Redesigning a nanobody against Litorilituus acylphosphatase

The starting design is a 121-residue nanobody that sits mainly against a helix of its target, acylphosphatase from Litorilituus. All structures and outcomes here come from computer prediction rather than measurement.

Target: MTTKQIKAIVSGKVQRVWFRANTQKKAIELGLTGQAINLANGNVEVIACGEQADIEQLIAWLHIGSEKAVVDKVEVEELESVATFTDFTTG

Starting nanobody: QVQLQESGGGVVGPGGSLRLACAFSGRTSSSFVVAWFRQTPGEERDFVAAIRWSGGSTSYGDFVEGRFTITRDNAKNTVNLQMNFLKPEDTADYYCAAFLVEGFKLIKQYWGQGTQVTVSS

Predicted starting complex, target first:
């Protein structure tokens, strides 16, 4: 069993449209830990930790986004050093 | 190339049940995530349910509240959505979609044409 960690930068109309809250909900349903954070430039940063297959399911959902979100791009980077997360939060 | 075709929509009374099917033509992949969405005219699309092709891992939108079940039928090459205890609020066009994510990247997505579900007394 190998835990993976990724950082995804989501761009588009993704702030003030419940995107972080819906990302959190999906991540918890998938058993993932991490966070979804609004960035000053209007993007959302998502860090997700868990099994690769579950992370990939989250990434698929990130391209869809919340009801009113318009997702232009999801750029994913696999992280080699593991930050420790015990839950999935928003910020 | 993959093509998706929804079926099973129709008209049902409140509290009734329907079973939607999303049939795949073409080569499937263990990396597919298959999802159902719904949309009513003039409103935004809602996420309903998703299933991972290989492992069967599932997720559901909050409004589902245990009423719907997404499953995969490998023999028929379909993904099915069993909908129970239907409410008028479930009236919508239901779409299936498949997302191919490999190496943490979305490399392909496919959408069906939709099937109408109407819940009326």
């Amino acid at each position: 069993m190998t835990t993976k960690q990724i950082k995804a930068i989501v761009s588009g109309k993704v702030q003030r449209v419940w995107f972080r809250a819906n990302t959190q909900k999906k991540a918890i349903e998938l058993g993932l830990t991490g966070q979804a954070i609004n960035l000053a430039n209007g993007n959302v940063e998502v860090i997700a930790c868990g099994e690769q297959a579950d992370i990939e399911q989250l990434i698929a959902w990130l391209h869809i986004g919340s009801e009113k979100a318009v997702v232009d791009k999801v750029e994913v980077e696999e992280l080699e050093s593991v930050a420790t997360f015990t839950d999935f939060t928003t910020g | 190339q993959v093509q998706l075709q929804e079926s099973g929509g129709g008209v049902v009374g409140p509290g009734g049940s329907l079973r939607l099917a999303c049939a795949f033509s073409g080569r499937t992949s263990s990396s597919f995530v298959v999802a159902w969405f719904r949309q009513t005219p003039g409103e935004e699309r809602d996420f309903v349910a998703a299933i991972r092709w290989s492992g069967g891992s599932t997720s559901y939108g909050d409004f589902v509240e245990g009423r719907f079940t997404i499953t995969r039928d490998n023999a028929k090459n379909t993904v099915n959505l069993q909908m129970n205890f239907l409410k008028p609020e479930d009236t919508a066009d239901y779409y299936c979609a498949a997302f191919l994510v490999e190496g943490f990247k979305l490399i392909k997505q496919y959408w069906g044409q939709g099937t109408q579900v109407t819940v009326s007394s």

Numbering is sequential along each chain, with no antibody scheme. The nanobody's CDR3 loop supplies most contacts: Val101, Phe104, Leu106 and Phe99 lie along the target's helix from Gln52 to Ile64, and Phe104 also reaches the adjoining strands. Val33 in CDR1 touches target Ala60, while Arg52 in CDR2 forms a salt bridge with target Asp54.

Each candidate makes swaps in the baseline, the best nanobody so far, and is compared with it.

1. Problem: What happens with isoleucine 51 to alanine, phenylalanine 99 to tyrosine, valine 101 to arginine and phenylalanine 104 to leucine? Solution: The candidate comes out far behind in the prediction, with no reliable placement. Val101 lay against target Glu56, Ile59 and Ala60, and Phe104 against Ile6, Ile55 and Ile59, among others. Adding charge and removing a ring probably disrupt this largely nonpolar fit.

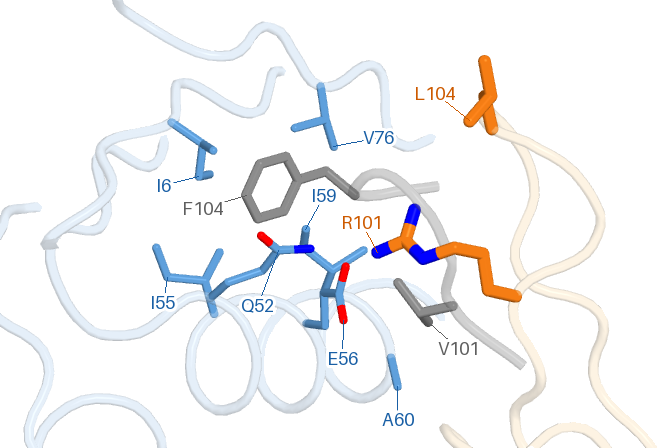
Phenylalanine 104 to leucine and valine 101 to arginine, overlaid on the baseline pose near target Ile6, Glu56 and Ile59, with old side chains gray, new ones orange and target residues blue. The close-ups each come from a single predicted structure, whose polar contacts are dashed; the text follows the consensus of the predictions, so the two can differ.

2. Problem: How do valine 101 to aspartate and leucine 106 to histidine fare? Solution: The predicted effect is strongly negative, and the pose becomes uncertain. Aspartate may be repelled by target Glu56, while histidine replaces the leucine that rested on target His63.

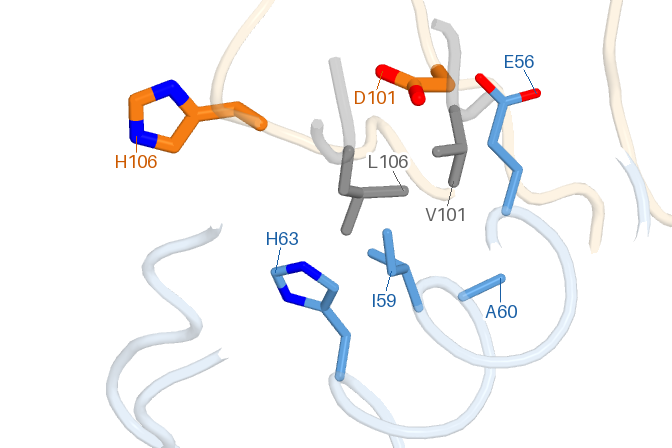
Valine 101 to aspartate and leucine 106 to histidine, overlaid near target Glu56 and His63.

3. Problem: What about valine 33 to glutamate with valine 101 to glutamate? Solution: This pair is predicted to bind much worse, without a dependable pose. Both valines touched target Ala60, whose methyl group offers a charge nothing in return for shedding water.

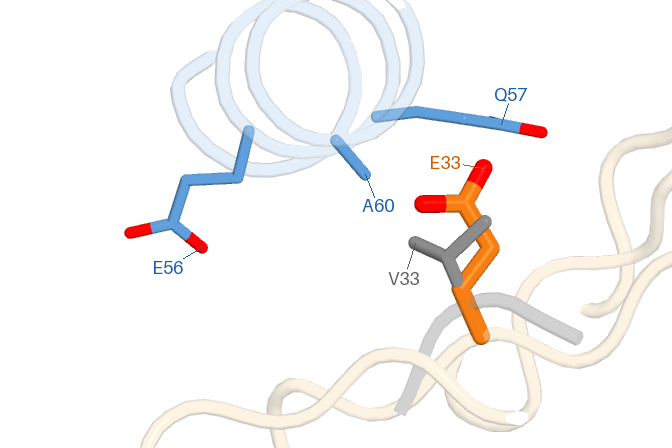
Valine 33 to glutamate, overlaid near target Glu56, Gln57 and Ala60.

4. Problem: What follows from phenylalanine 99 to threonine and valine 101 to methionine? Solution: The modelled interface deteriorates, leaving its geometry in doubt. Threonine removes the ring that met target Ile64, and methionine, although nonpolar, may be too long for valine's place.

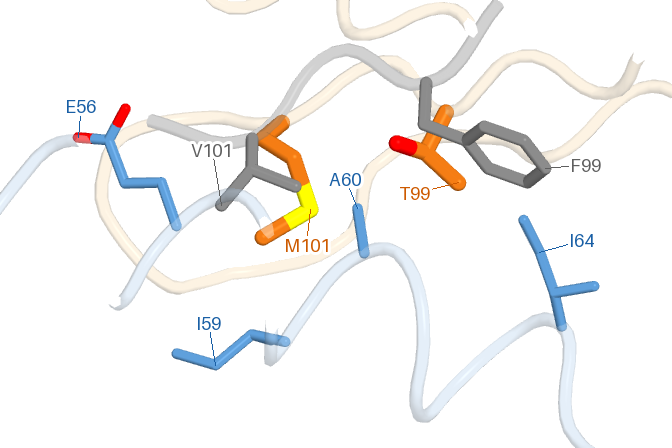
Valine 101 to methionine and phenylalanine 99 to threonine, near target Ile59, Ala60 and Ile64.

5. Problem: How does the target take valine 33 to isoleucine and leucine 106 to valine? Solution: The change is computed to be unfavorable, and no clear pose emerges. Both swaps stay hydrophobic, so shape may matter: the shorter valine might not reach target His63.

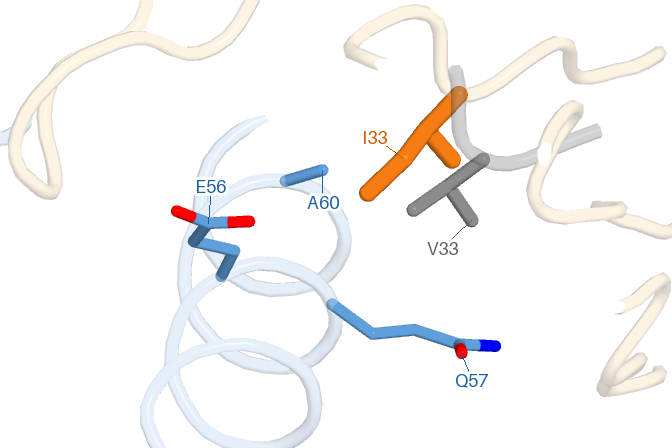
Valine 33 to isoleucine, beside target Gln57 and Ala60.

6. Problem: What comes of isoleucine 51 to leucine, arginine 52 to methionine, serine 59 to lysine and phenylalanine 99 to valine? Solution: The prediction is about level, so the baseline stays. In a shifted pose, Met52 trades the salt bridge for packing against target Lys26, Gln57 and Trp61. Lys59 hydrogen-bonds to the target backbone at Ile64 and Ser66, Val99 meets His63 instead of Ile64, and Leu51 stays clear. Phe104 loses a backbone hydrogen bond to target Glu56, and gains and losses seem to cancel.

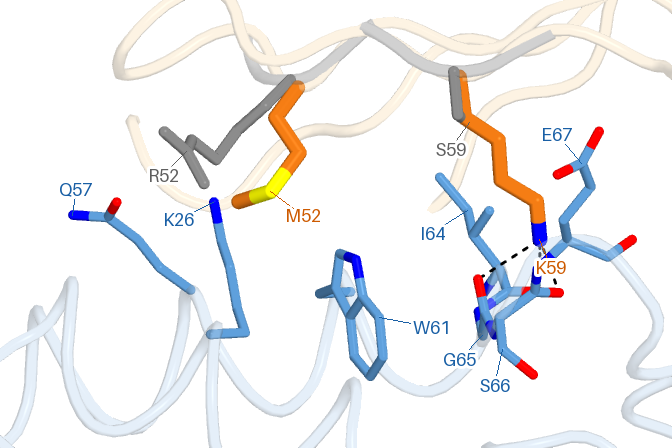
Serine 59 to lysine and arginine 52 to methionine near target Trp61, Ile64 and Ser66, with the old binder overlaid on the new pose.

7. Problem: What do serine 59 to alanine and phenylalanine 104 to asparagine do? Solution: Predicted binding is far worse, with no trustworthy pose. Ser59 only grazed the target, so the likelier cause is a small amide replacing the ring among the target's isoleucines.

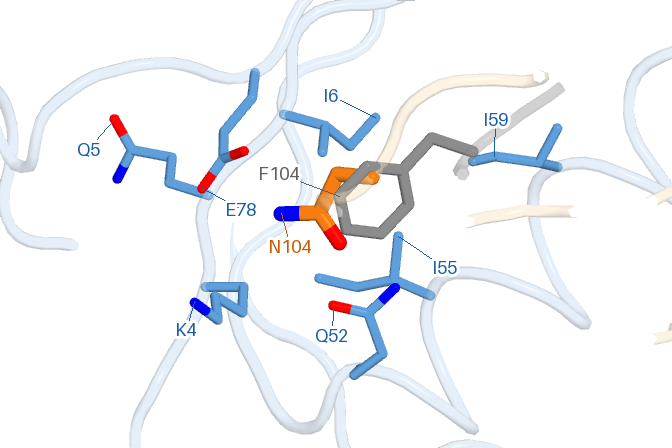
Phenylalanine 104 to asparagine, near target Ile6, Ile55 and Ile59.

8. Problem: How about valine 33 to isoleucine, isoleucine 51 to tyrosine, arginine 52 to leucine and phenylalanine 104 to glycine? Solution: The modelled interface deteriorates sharply and cannot be placed reliably. Leucine cannot keep the salt bridge to target Asp54, and glycine removes the most widely connected side chain, plausibly the greater loss.

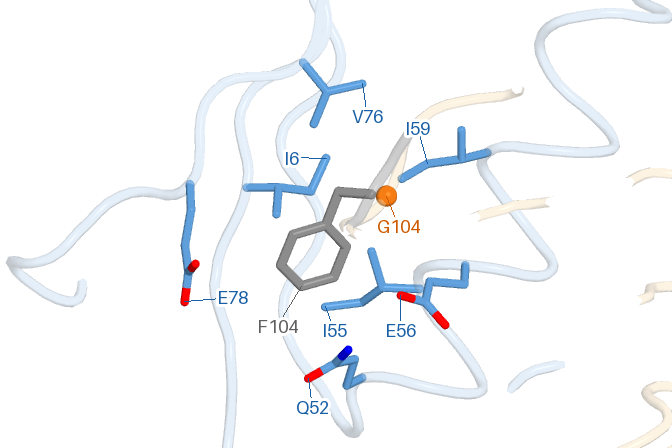
Phenylalanine 104 to glycine, overlaid near target Ile6, Ile55 and Ile59.

9. Problem: What results from serine 57 to tyrosine and leucine 106 to phenylalanine? Solution: The candidate falls far behind in the prediction, its pose unresolved. Ser57 only brushed target Leu30 and Gln57, and Leu106 rested on His63. Either new ring could crowd its site.

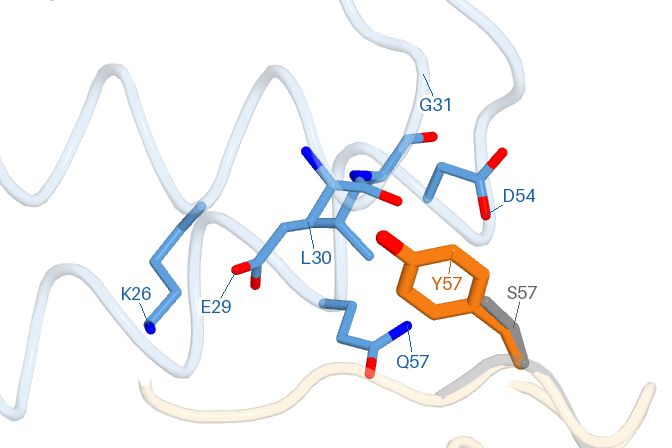
Serine 57 to tyrosine, overlaid near target Leu30 and Gln57.

10. Problem: What is the effect of arginine 52 to proline and lysine 105 to glutamine? Solution: The candidate comes out ahead in the prediction and becomes the baseline. Pro52 gives up the salt bridge and rests against target Gln57. In CDR3, Gln105 hydrogen-bonds to the backbone of target Val76, where lysine made no lasting contact. Nanobody Ser57 and Tyr60 gain backbone hydrogen bonds to target Gln57 and Lys26. Either swap could be responsible.

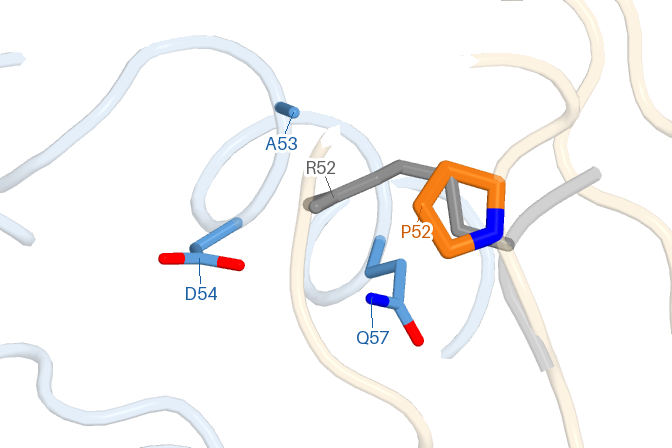
Arginine 52 to proline, beside target Ala53, Asp54 and Gln57.

11. Problem: Where do glycine 56 to arginine, serine 59 to histidine, valine 101 to arginine and leucine 106 to tyrosine lead? Solution: The computed effect is very unfavorable, with no settled pose. All four add bulk at or near the interface. Arg101 might have paired with target Glu56, but reversing the charge tried earlier brings no rescue in this combination.

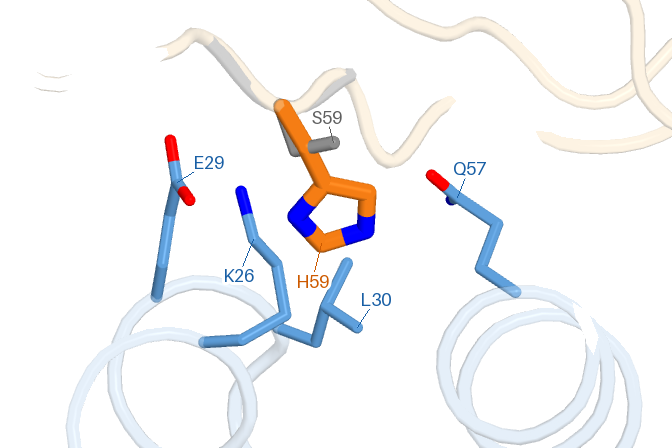
Serine 59 to histidine, overlaid near target Lys26, Glu29 and Gln57.

12. Problem: What happens with proline 52 to arginine and serine 57 to valine? Solution: Predicted binding is essentially unchanged, and the baseline stands. Arg52 now forms a salt bridge with target Glu56. Val57 exchanges hydrogen bonds to target Asp54 for packing against Leu30, keeping the backbone bond to Gln57. Proline thus seems dispensable.

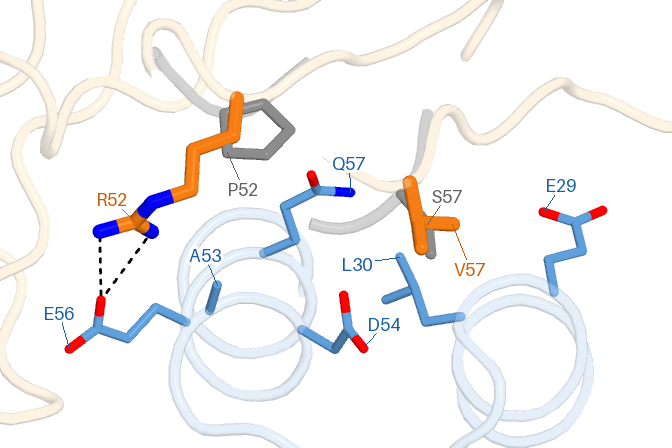
Serine 57 to valine and proline 52 to arginine, near target Leu30, Asp54 and Glu56.

13. Problem: How do glycine 56 to isoleucine, serine 59 to tyrosine, phenylalanine 99 to arginine and phenylalanine 104 to leucine perform? Solution: The candidate is predicted to bind much worse, and its placement is unreliable. Arginine brings charge to target Ala60 and Ile64, while leucine may underfill the space Phe104 occupied.

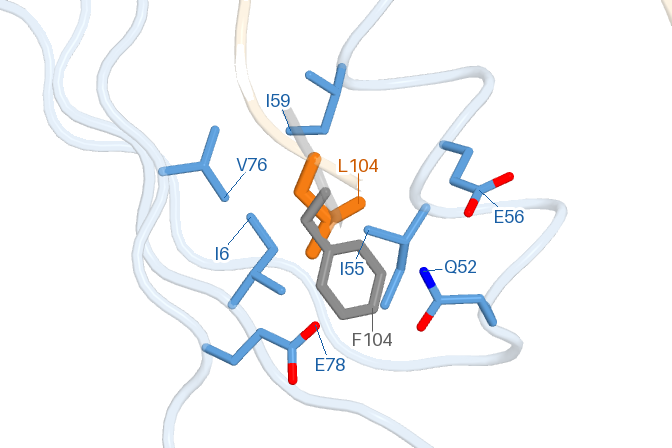
Phenylalanine 104 to leucine, near target Ile6, Ile55 and Ile59.

14. Problem: What do valine 33 to threonine and glutamate 102 to arginine bring? Solution: The predicted effect is positive, making this the baseline. Thr33 keeps the contact with target Ala60 but leaves Gln57. Arg102 only skims target Glu56, though replacing a negative charge near it may help. The pose shifts, with nanobody Ser54 and Ser57 gaining hydrogen bonds to target Gln57 and Lys26 as other polar contacts break. The contacts give no clear explanation.

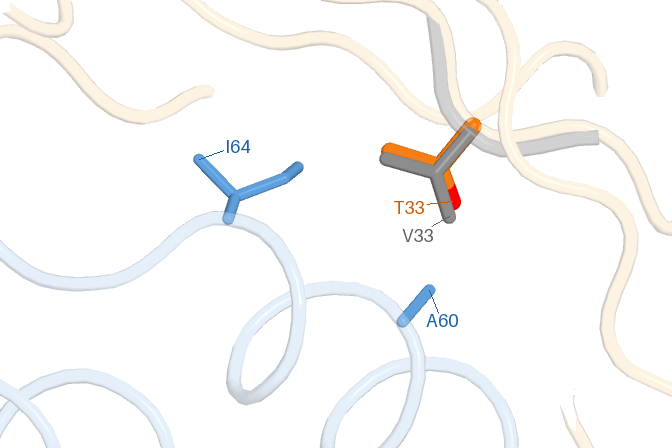
Valine 33 to threonine near target Ala60 and Ile64, with the old binder overlaid on the new pose.

15. Problem: What about threonine 33 to leucine and phenylalanine 99 to tyrosine? Solution: The modelled interface improves, and both swaps enter the baseline. Leu33 reaches beyond target Ala60 to Trp61, which nanobody Phe47 and Ser59 now also touch. Tyr99 keeps the ring's contacts with target His63 and Ile64. Covering the tryptophan may outweigh the CDR2 contacts lost at target Gln57 and Lys26.

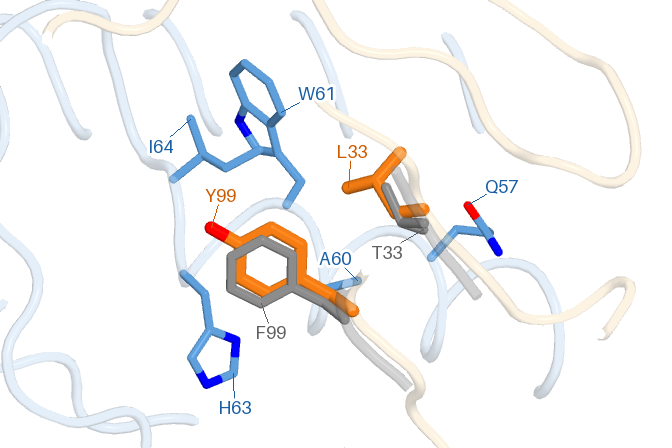
Threonine 33 to leucine and phenylalanine 99 to tyrosine, near target Trp61, His63 and Ile64.

16. Problem: How do proline 52 to glutamine, serine 54 to glycine, glycine 55 to serine and glycine 103 to asparagine fare? Solution: The candidate is predicted to bind better and becomes the baseline. Gln52 packs against target Gln57, which proline by now only grazed. Asn103 keeps glycine's backbone hydrogen bond to target Glu56, and positions 54 and 55 make no stable contact. Framework Asp46 gains contact with target Lys68, while nanobody Ser57 loses a hydrogen bond to Glu29. No single swap can be credited.

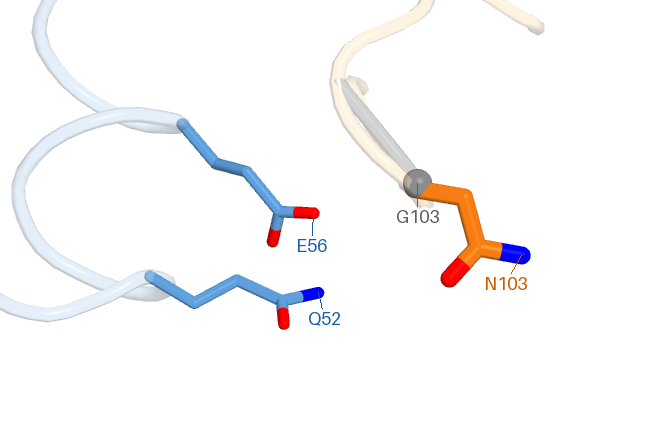
Glycine 103 to asparagine, beside target Gln52 and Glu56.

Candidate 16 is the best overall, with a confidently modelled interface, and comes out far ahead of the start in the prediction.

Final nanobody: QVQLQESGGGVVGPGGSLRLACAFSGRTSSSFLVAWFRQTPGEERDFVAAIQWGSGSTSYGDFVEGRFTITRDNAKNTVNLQMNFLKPEDTADYYCAAYLVRNFQLIKQYWGQGTQVTVSS

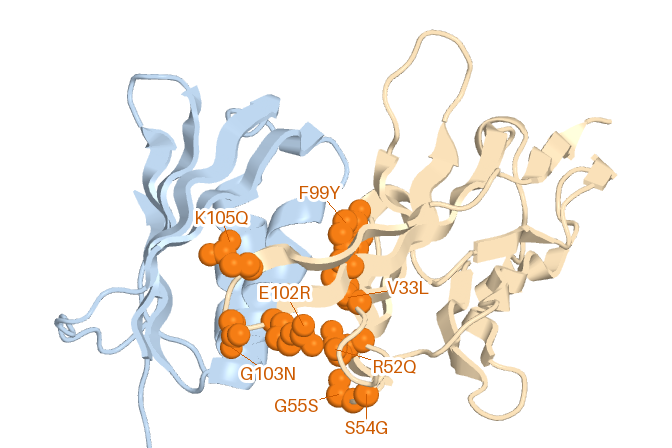
The whole final complex, with the target pale blue, the nanobody pale orange and side chains that differ from the start as orange spheres.

The predictions favor nonpolar coverage of the target's helix. Phe104 lies against target Ile6, Ile55 and Ile59, compact Val101 beside Ile59 and Ala60, and Leu106 on His63. Every candidate changing any of these three fell behind, though always with other swaps present. The best design adds leucine at 33, reaching target Trp61, and keeps an aromatic ring at 99, over His63 and Ile64.

Around this core, the models favor polar contacts: hydrogen bonds from CDR3 to target Glu56, from Gln105 to the Val76 backbone and from the framework to Glu67, plus a salt bridge between framework Asp46 and target Lys68. Position 52 accepts varied side chains. The predictions argue against charge at 33, 99 or 101, smaller residues at 104, and rings or a shorter side chain at 106.